A lone tryptophan sits at one end of a largely helical site on the target, tetracycline repressor protein 2 from Gammaproteobacteria. The starting design against it was an 85-residue minibinder with five helices. All structures and effects on binding described here were computed, not measured.

Target sequence: MMSRLDKSKVINSALELLNEVGIEGLTTRKLAQKLGVEQPTLYWHVKNKRALLDALAIEMLDRHHTHFCPLEGESWQDFLRNNAKSFRCALLSHRDGAKVHLGTRPTEKQYETLENQLAFLCQQGFSLENALYALSAVGHFYFRLRIGRSRASSR

Starting binder: MEFQLKFLKDFDPELGEEAEKVLNDPEEKREYKESLKRLADRLEKNRGEKPSKTIERIYKIAEKNAKNEDALYLYALLSALGSMA

Folding the sequences together gives this model.
């Protein structure tokens, strides 16, 4: 018996499907098949693939990117390392996770979090410009180094 | 770019080595710059929508403190950093 379809079930099944077929194979049609529902029923929850990918990116971050703000008393060096590791965990949680996240527009809450991260770094002595560049450099090259190699091996 | 490489070398030697390889290889450096341009172009398309108060505030802060004329790349950088926040 199929239980009542809710957003949590849709997202969980979509993440499983992502692991099975990768981002290119992920379609709302295959998701409806996996859930055992007709496409109009799924449409109430997911309008299209773009909306599905956005929801998956948010869910991966909610589950795995737990170090998005500095802990009380945390040094800026430890924060930058732990933040990058936390984000990496989210991107590696599922097949093609980095591709899912690269296509996703940041939410307003993510921008508020970024503002808080910048304020923290400025309180640590960074100019705003240097805080932006430090976050950017760590994020970009940690991503390139750790995520790019992982994606290459999975293909 | 000079700050980013010096910072990375001091912060994490492995990241510094990767960044140095990219910036010292003309093809990799071009691909890196092109990836930044593609990100900026995508975010400029999204800017046509009304931005949130938070995005506008961050953009103003970055613009006020920017040392170069490329406010669009700074907006794109802030938007990319938002994705990772």
């Amino acid at each position: 018996m199929m239980s009542r379809l809710d957003k949590s079930k849709v997202i969980n099944s979509a993440l499983e499907l992502l692991n099975e077929v990768g981002i290119e194979g992920l379609t709302t049609r295959k998701l409806a098949q996996k859930l055992g529902v007709e496409q109009p029923t799924l449409y109430w929850h997911v309008k299209n693939k773009r909306a599905l990918l956005d929801a998956l990116a948010i869910e991966m971050l909610d589950r795995h990117h737990t170090h998005f703000c500095p802990l009380e008393g945390e040094s800026w060096q430890d924060f930058l390392r732990n933040n990058a590791k936390s984000f990496r965990c989210a991107l590696l949680s599922h097949r093609d996770g980095a591709k899912v996240h690269l296509g996703t527009r940041p939410t307003e809450k993510q921008y508020e979090t970024l503002e808080n991260q910048l304020a923290f770094l400025c309180q640590q002595g960074f100019s705003l410009e240097n805080a932006l560049y430090a976050l950017s450099a760590v994020g970009h090259f940690y991503f390139r180094l750790r995520i790019g190699r992982s994606r290459a091996s999975s293909r | 770019m000079e700050f980013q490489l010096k910072f990375l070398k001091d912060f994490d030697p492995e990241l510094g080595e990767e960044a140095e390889k990219v910036l010292n290889d003309p093809e990799e450096k071009r691909e890196y710059k092109e990836s930044l341009k593609r990100l900026a172009d995508r975010l400029e398309k999204n800017r046509g929508e009304k931005p949130s108060k938070t995005i506008e505030r961050i953009y103003k802060i970055a613009e006020k403190n920017a040392k170069n004329e490329d406010a669009l790349y700074l907006y794109a950088l802030l938007s990319a950093l938002g994705s990772m926040a």

Each trial mutated the baseline, the best binder so far, and was compared with it. Mutated residues always belong to the binder, and the partners they touch belong to the target.

## Trial 1: Leu15, Ile58 and Asn68

Leucine 15 and isoleucine 58 were both changed to phenylalanine, and asparagine 68 to glutamate. Leu15 had rested against the target's Tyr142 and Leu145, and Ile58 against Tyr111, while Asn68, in a loop, had no regular partner. The variant ranked worse and could not be placed reliably. The rings may have been too bulky, but no single mutation could be blamed.

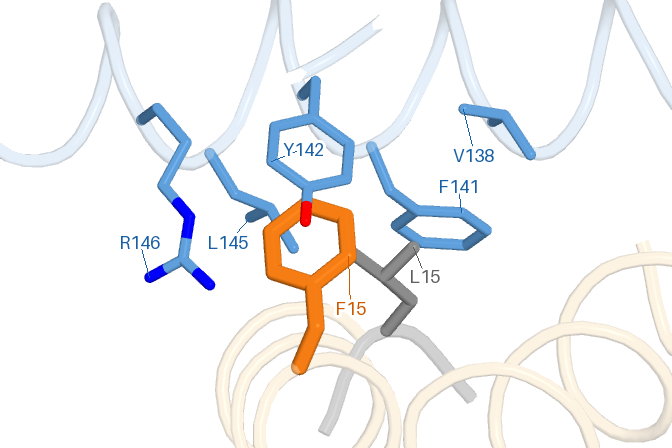
Leucine 15 (gray) to phenylalanine (orange), with target residues including Tyr142 and Leu145 in blue. Dashes in these pictures mark polar contacts in a single prediction; the discussion ignores those that don't recur across predictions.

## Trial 2: Asn46

Asparagine 46, lying against the target's Arg105 from helix 3, became threonine. Predicted affinity was essentially unchanged, and the baseline stayed. Threonine kept the Arg105 contact, suggesting that either small polar residue served, although the binder's Thr54 and Ile58 lost touch with Tyr111.

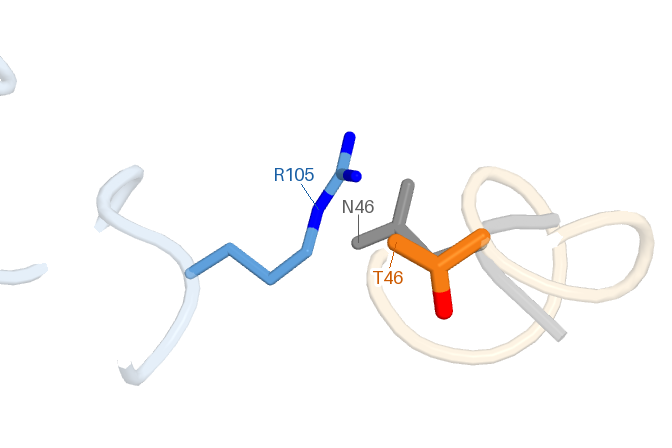
Asparagine 46 to threonine, beside the target's Arg105.

## Trial 3: Ala62

In helix 4, alanine 62, which had no lasting target contact, became isoleucine. This came out ahead in the prediction and became the baseline. Ile62 found no partner either, but the pose shifted: the binder's Gln4 and Phe7 gained contacts with Tyr133, and Leu15 with Phe141, while losses included Glu49's salt bridge to Arg105. The larger side chain may have adjusted how the binder's helices packed.

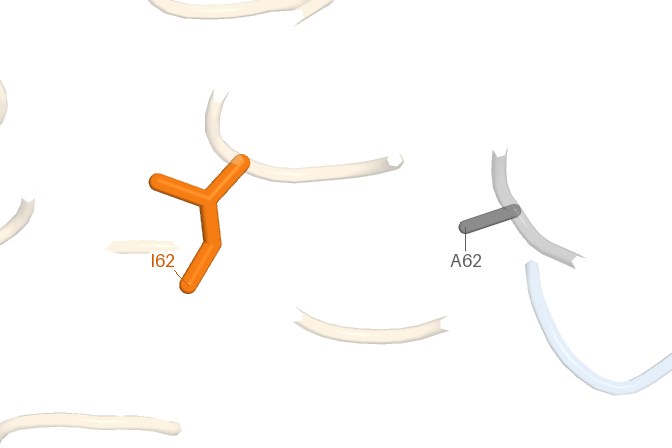
Alanine 62 to isoleucine, with the old binder laid onto the new pose and no target residue near enough to draw.

## Trial 4: Leu36, Ile55 and Leu72

This trial combined leucine 36 to isoleucine, isoleucine 55 to leucine and leucine 72 to lysine. Leu36 had no regular partner, Ile55 touched the target's Tyr111 and Glu115, and Leu72 touched Tyr133 and Phe141. Predicted affinity increased, and all three were carried forward. Leu55 kept Tyr111, while Ile36 and Lys72 made no stable contact. In a shifted pose, helix 1 gained contacts with the target's Ala134, Ala137 and Val138 and gave up some with Tyr133 and Trp76. Better seating of that helix may explain the gain.

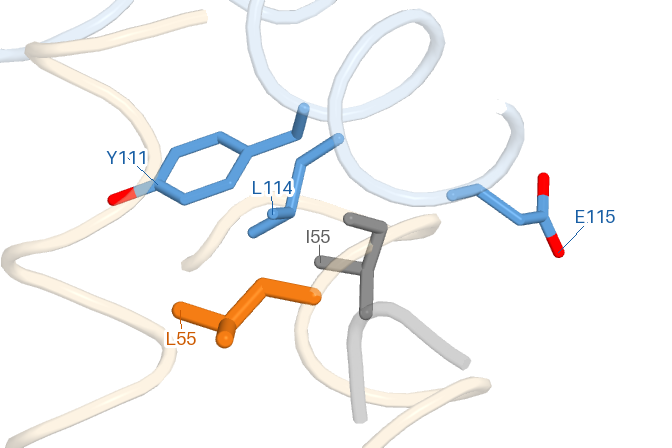
Isoleucine 55 to leucine, near the target's Tyr111, Leu114 and Glu115.

## Trial 5: Glu44, Leu55 and Leu74

The mutations were glutamate 44 to lysine, leucine 55 to methionine and leucine 74 to valine. Glu44 had formed a salt bridge with the target's Arg105, while Leu55 leaned on Tyr111 and Leu74 on Tyr133. The variant ranked far worse. Lys44 and Val74 were disengaged, and Met55 lay against Glu115 instead. Charge reversal near an arginine and poorer packing on the tyrosines were both plausible causes.

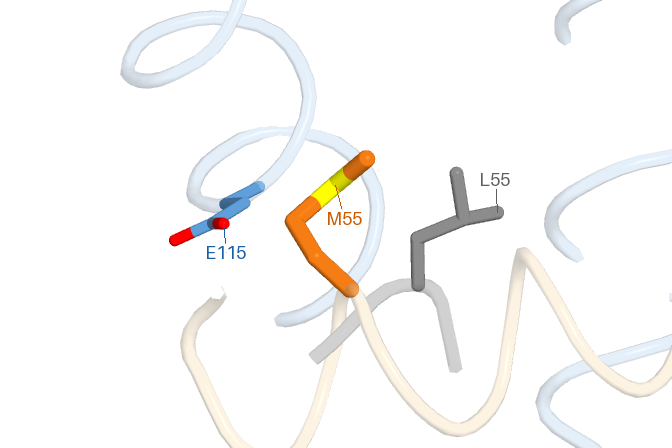
Leucine 55 to methionine, overlaid in the new pose beside the target's Glu115.

## Trial 6: Leu8, Ile58 and Ser79

Leucine 8 and isoleucine 58 each became lysine, and serine 79 became arginine. Leu8 had nestled among the target's Ala137, Val138 and Phe141, Ile58 touched Glu115 and Leu118, and Ser79 shared a backbone hydrogen bond with Tyr111. The combination came out far behind in the prediction, without a dependable pose. Burying charge is costly, so lysine in Leu8's hydrophobic surroundings was one likely contributor.

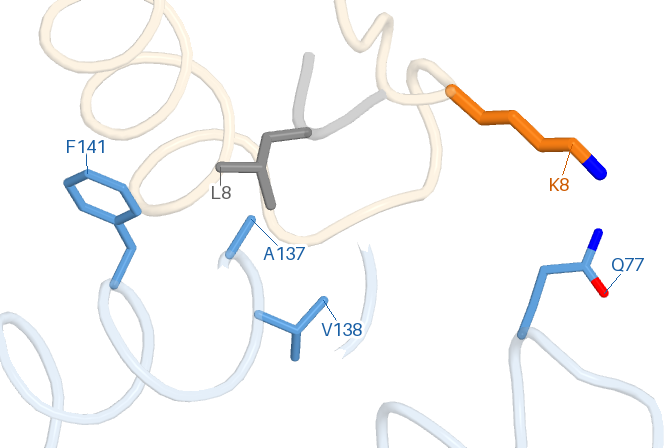
Leucine 8 to lysine, laid onto the earlier pose near the target's Ala137, Val138 and Phe141.

## Trial 7: Phe3

Phenylalanine 3, in helix 1, became leucine. Its ring had contacted the target's Phe126, Asn130, Tyr133 and Ala134. The mutation was expected to reduce affinity. Leu3 held none of those partners, and the binder also lost Phe7's contact with Val138 and Glu14's salt bridge to Arg146. Hydrophobicity alone apparently could not replace the ring's reach and flat face.

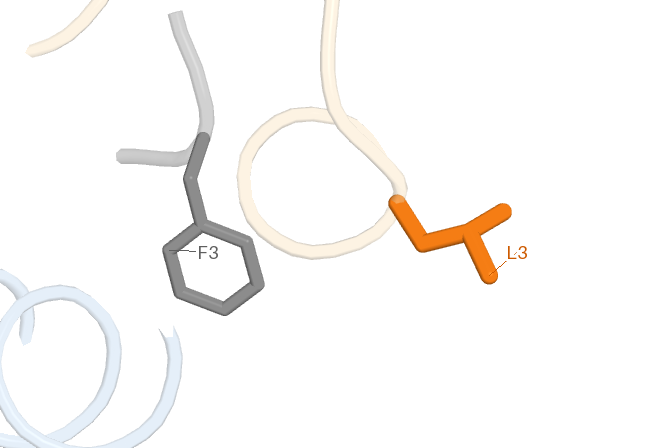
Phenylalanine 3 to leucine, overlaid in the new pose with no target residue near enough to draw.

## Trial 8: Thr54

Threonine 54, near the start of helix 4, became proline. It had made backbone and side-chain hydrogen bonds with the target's Glu108 and touched Tyr111, Glu112 and Glu115. Predicted affinity decreased sharply, and the binder's placement became uncertain. Proline has neither a backbone NH nor a hydroxyl, so it probably could not hold Glu108.

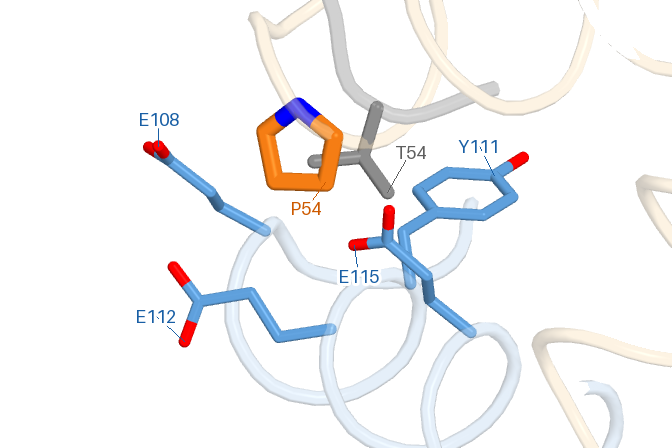
Threonine 54 to proline, among the target's Glu108, Tyr111, Glu112 and Glu115.

## Trial 9: Phe3, Ala19 and Lys67

Phenylalanine 3 to leucine returned, alongside alanine 19 to proline and lysine 67 to leucine. Phe3 had occupied the patch around the target's Phe126, Ala19 touched Phe141, and Lys67 grazed Glu129. The set was predicted to be very harmful. The pose moved and Leu3 again disengaged, although Pro19 kept Phe141 and Leu67 settled against Glu129. Proline may have compounded the ring's loss by straining helix 2.

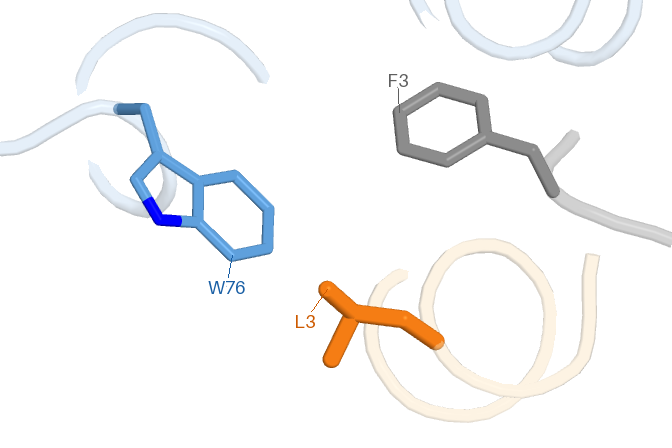
Phenylalanine 3 to leucine, overlaid in the new pose near the target's Trp76.

## Trial 10: Glu49, Arg57 and Gly82

Glutamate 49 became aspartate, arginine 57 became alanine and glycine 82 became arginine. Glu49 and Arg57 had formed salt bridges with the target's Arg105 and Glu115 respectively, and Gly82 a backbone hydrogen bond with Gln110. The result ranked far worse. Both bridges vanished in a shifted pose, and Arg82 only brushed Phe87. Lost charge pairing or crowding at helix 5 could have been responsible.

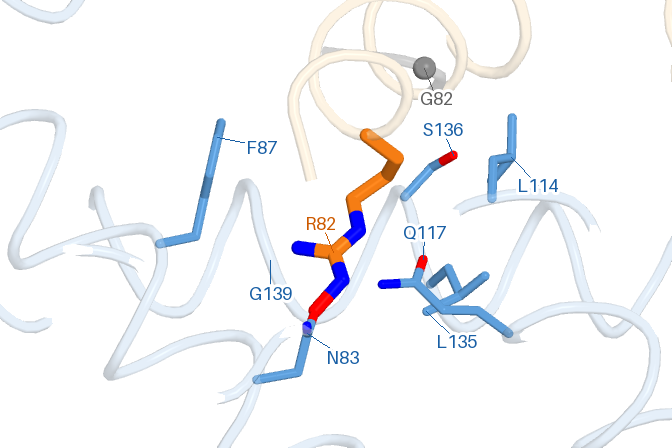
Glycine 82 to arginine, with target residues including Phe87, Leu114 and Leu135.

## Trial 11: Met84

Methionine 84, at the end of helix 5, became serine. It had lain against the target's Phe87 and Gly139, with a backbone hydrogen bond to His65. A large decrease in affinity was predicted. The binder shifted, Ser84 met Leu114 and Gln117 instead, and the binder's loop before helix 4 lost contacts with Arg105 and Glu108. The long nonpolar side chain had probably acted as an anchor.

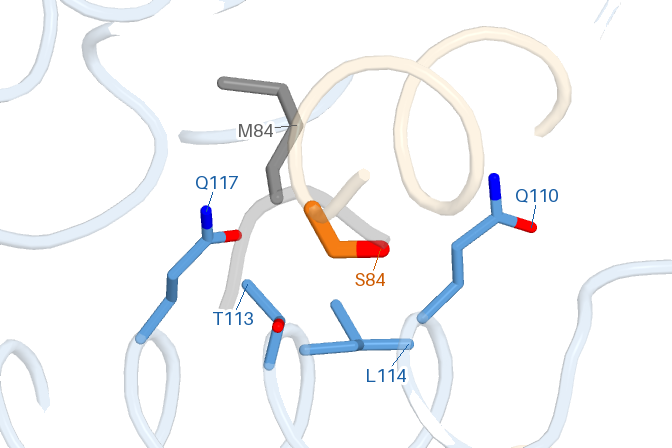
Methionine 84 to serine, overlaid in the new pose near the target's Gln110, Thr113, Leu114 and Gln117.

## Trial 12: Arg57

Arginine 57, the salt-bridge partner of the target's Glu115, became tryptophan. This came out far behind in the prediction. Trp57 found no lasting partner, the pose moved, and the binder's Arg47 and Lys50 released Arg105. The position seemed to need a flexible, positive side chain more than bulk.

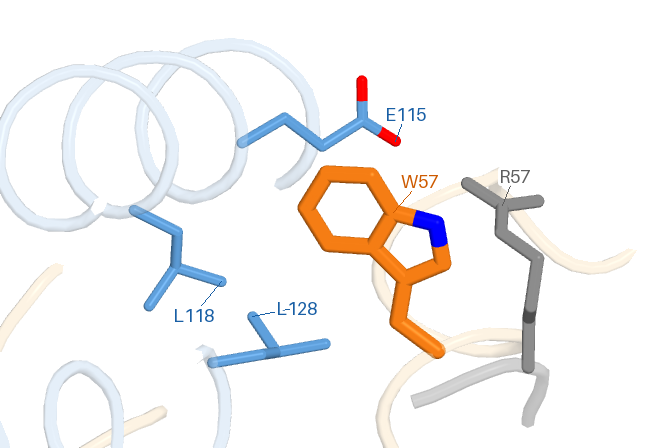
Arginine 57 to tryptophan, overlaid in the new pose near the target's Glu115, Leu118 and Leu128.

## Trial 13: Arg57, Ile62 and Gly82

Arginine 57 to serine came with isoleucine 62 to phenylalanine and glycine 82 to leucine. Arg57 had paired with the target's Glu115, Ile62 by now touched Leu128, and Gly82 bonded to Gln110. The variant ranked far worse. No trustworthy pose emerged to explain why, though serine could not have kept the salt bridge.

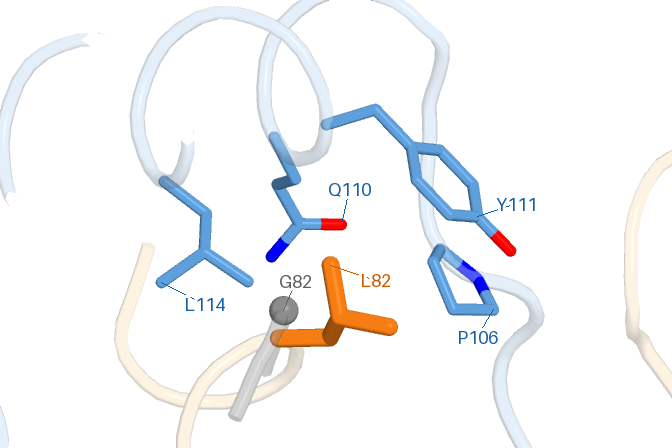
Glycine 82 to leucine, near the target's Pro106, Gln110, Tyr111 and Leu114.

## Trial 14: Leu77

Leucine 77, which pressed on the target's Leu132, Tyr133 and Ser136 from helix 5, became alanine. The mutation was expected to reduce affinity greatly. Ala77 kept none of these contacts, most likely because a methyl group was too short to reach.

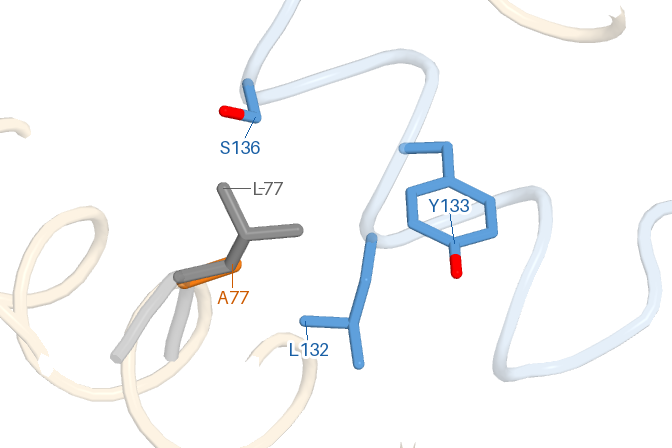
Leucine 77 to alanine, facing the target's Leu132, Tyr133 and Ser136.

## Trial 15: Glu18, Leu77 and Gly82

Glutamate 18 became proline, leucine 77 became methionine and glycine 82 became aspartate. Glu18 had formed a salt bridge with the target's Arg144, Leu77 covered the patch around Tyr133, and Gly82 bonded to Gln110. Together they were predicted to be very harmful, and the complex was left poorly defined. A proline within helix 2 and a side chain at position 82 were both suspects, though neither was tested alone.

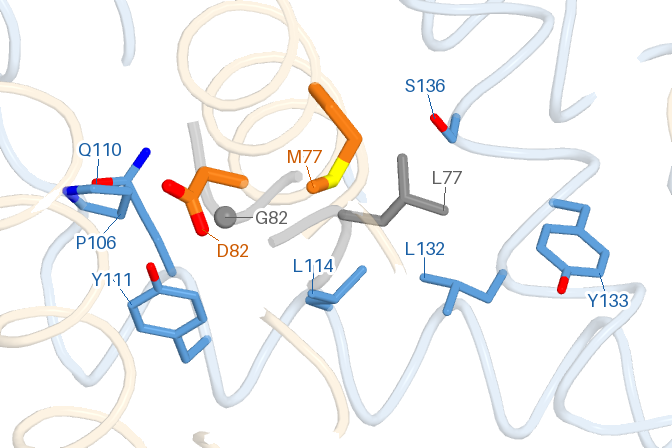
Leucine 77 to methionine and glycine 82 to aspartate, laid onto the earlier pose near target residues including Gln110, Tyr111, Leu132 and Tyr133.

## Trial 16: Lys37

Lysine 37, in helix 3 and without a regular target partner, became arginine. The variant ranked better and was kept. Arg37 made no lasting contact either, and the binder's Leu77 lost touch with Ser136, so the contacts did not explain the gain.

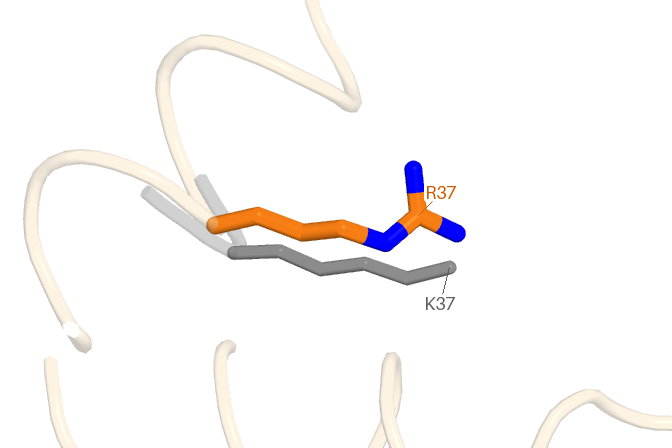
Lysine 37 to arginine, with no target residue near enough to draw.

## The resulting design

The best design came from trial 16 and ranked far better than the start, with a confidently predicted interface. It carried leucine 36 to isoleucine, lysine 37 to arginine, isoleucine 55 to leucine, alanine 62 to isoleucine and leucine 72 to lysine.

Final binder: MEFQLKFLKDFDPELGEEAEKVLNDPEEKREYKESIRRLADRLEKNRGEKPSKTLERIYKIIEKNAKNEDAKYLYALLSALGSMA

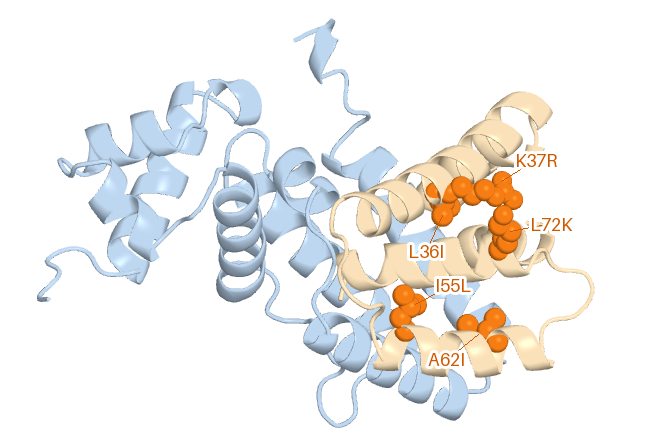
The final complex, with the target pale blue, the binder pale orange and side chains that differ from the start as orange spheres.

The predictions favored large nonpolar anchors on the binder: an aromatic ring at position 3 against Phe126 and Tyr133, leucine at 77 against Leu132 and Tyr133, and methionine at 84 against Phe87. The binder's Phe7, Leu8 and Phe11 covered the hydrophobic surface around the target's Trp76, Val138 and Phe141, though none was mutated alone. On the site's polar side, the predictions favored a hydrogen-bond donor at 54 for Glu108 and arginine at 57 for Glu115, with weaker evidence for glutamates at 44 and 49 facing Arg105.

They disfavored shrinking the anchors or putting proline in the helices. Combined mutations also argued, less firmly, against burying charge at position 8 or replacing Gly82. The predicted gains came from modest substitutions, mostly at the edge of the interface or outside it, that left the anchors in place.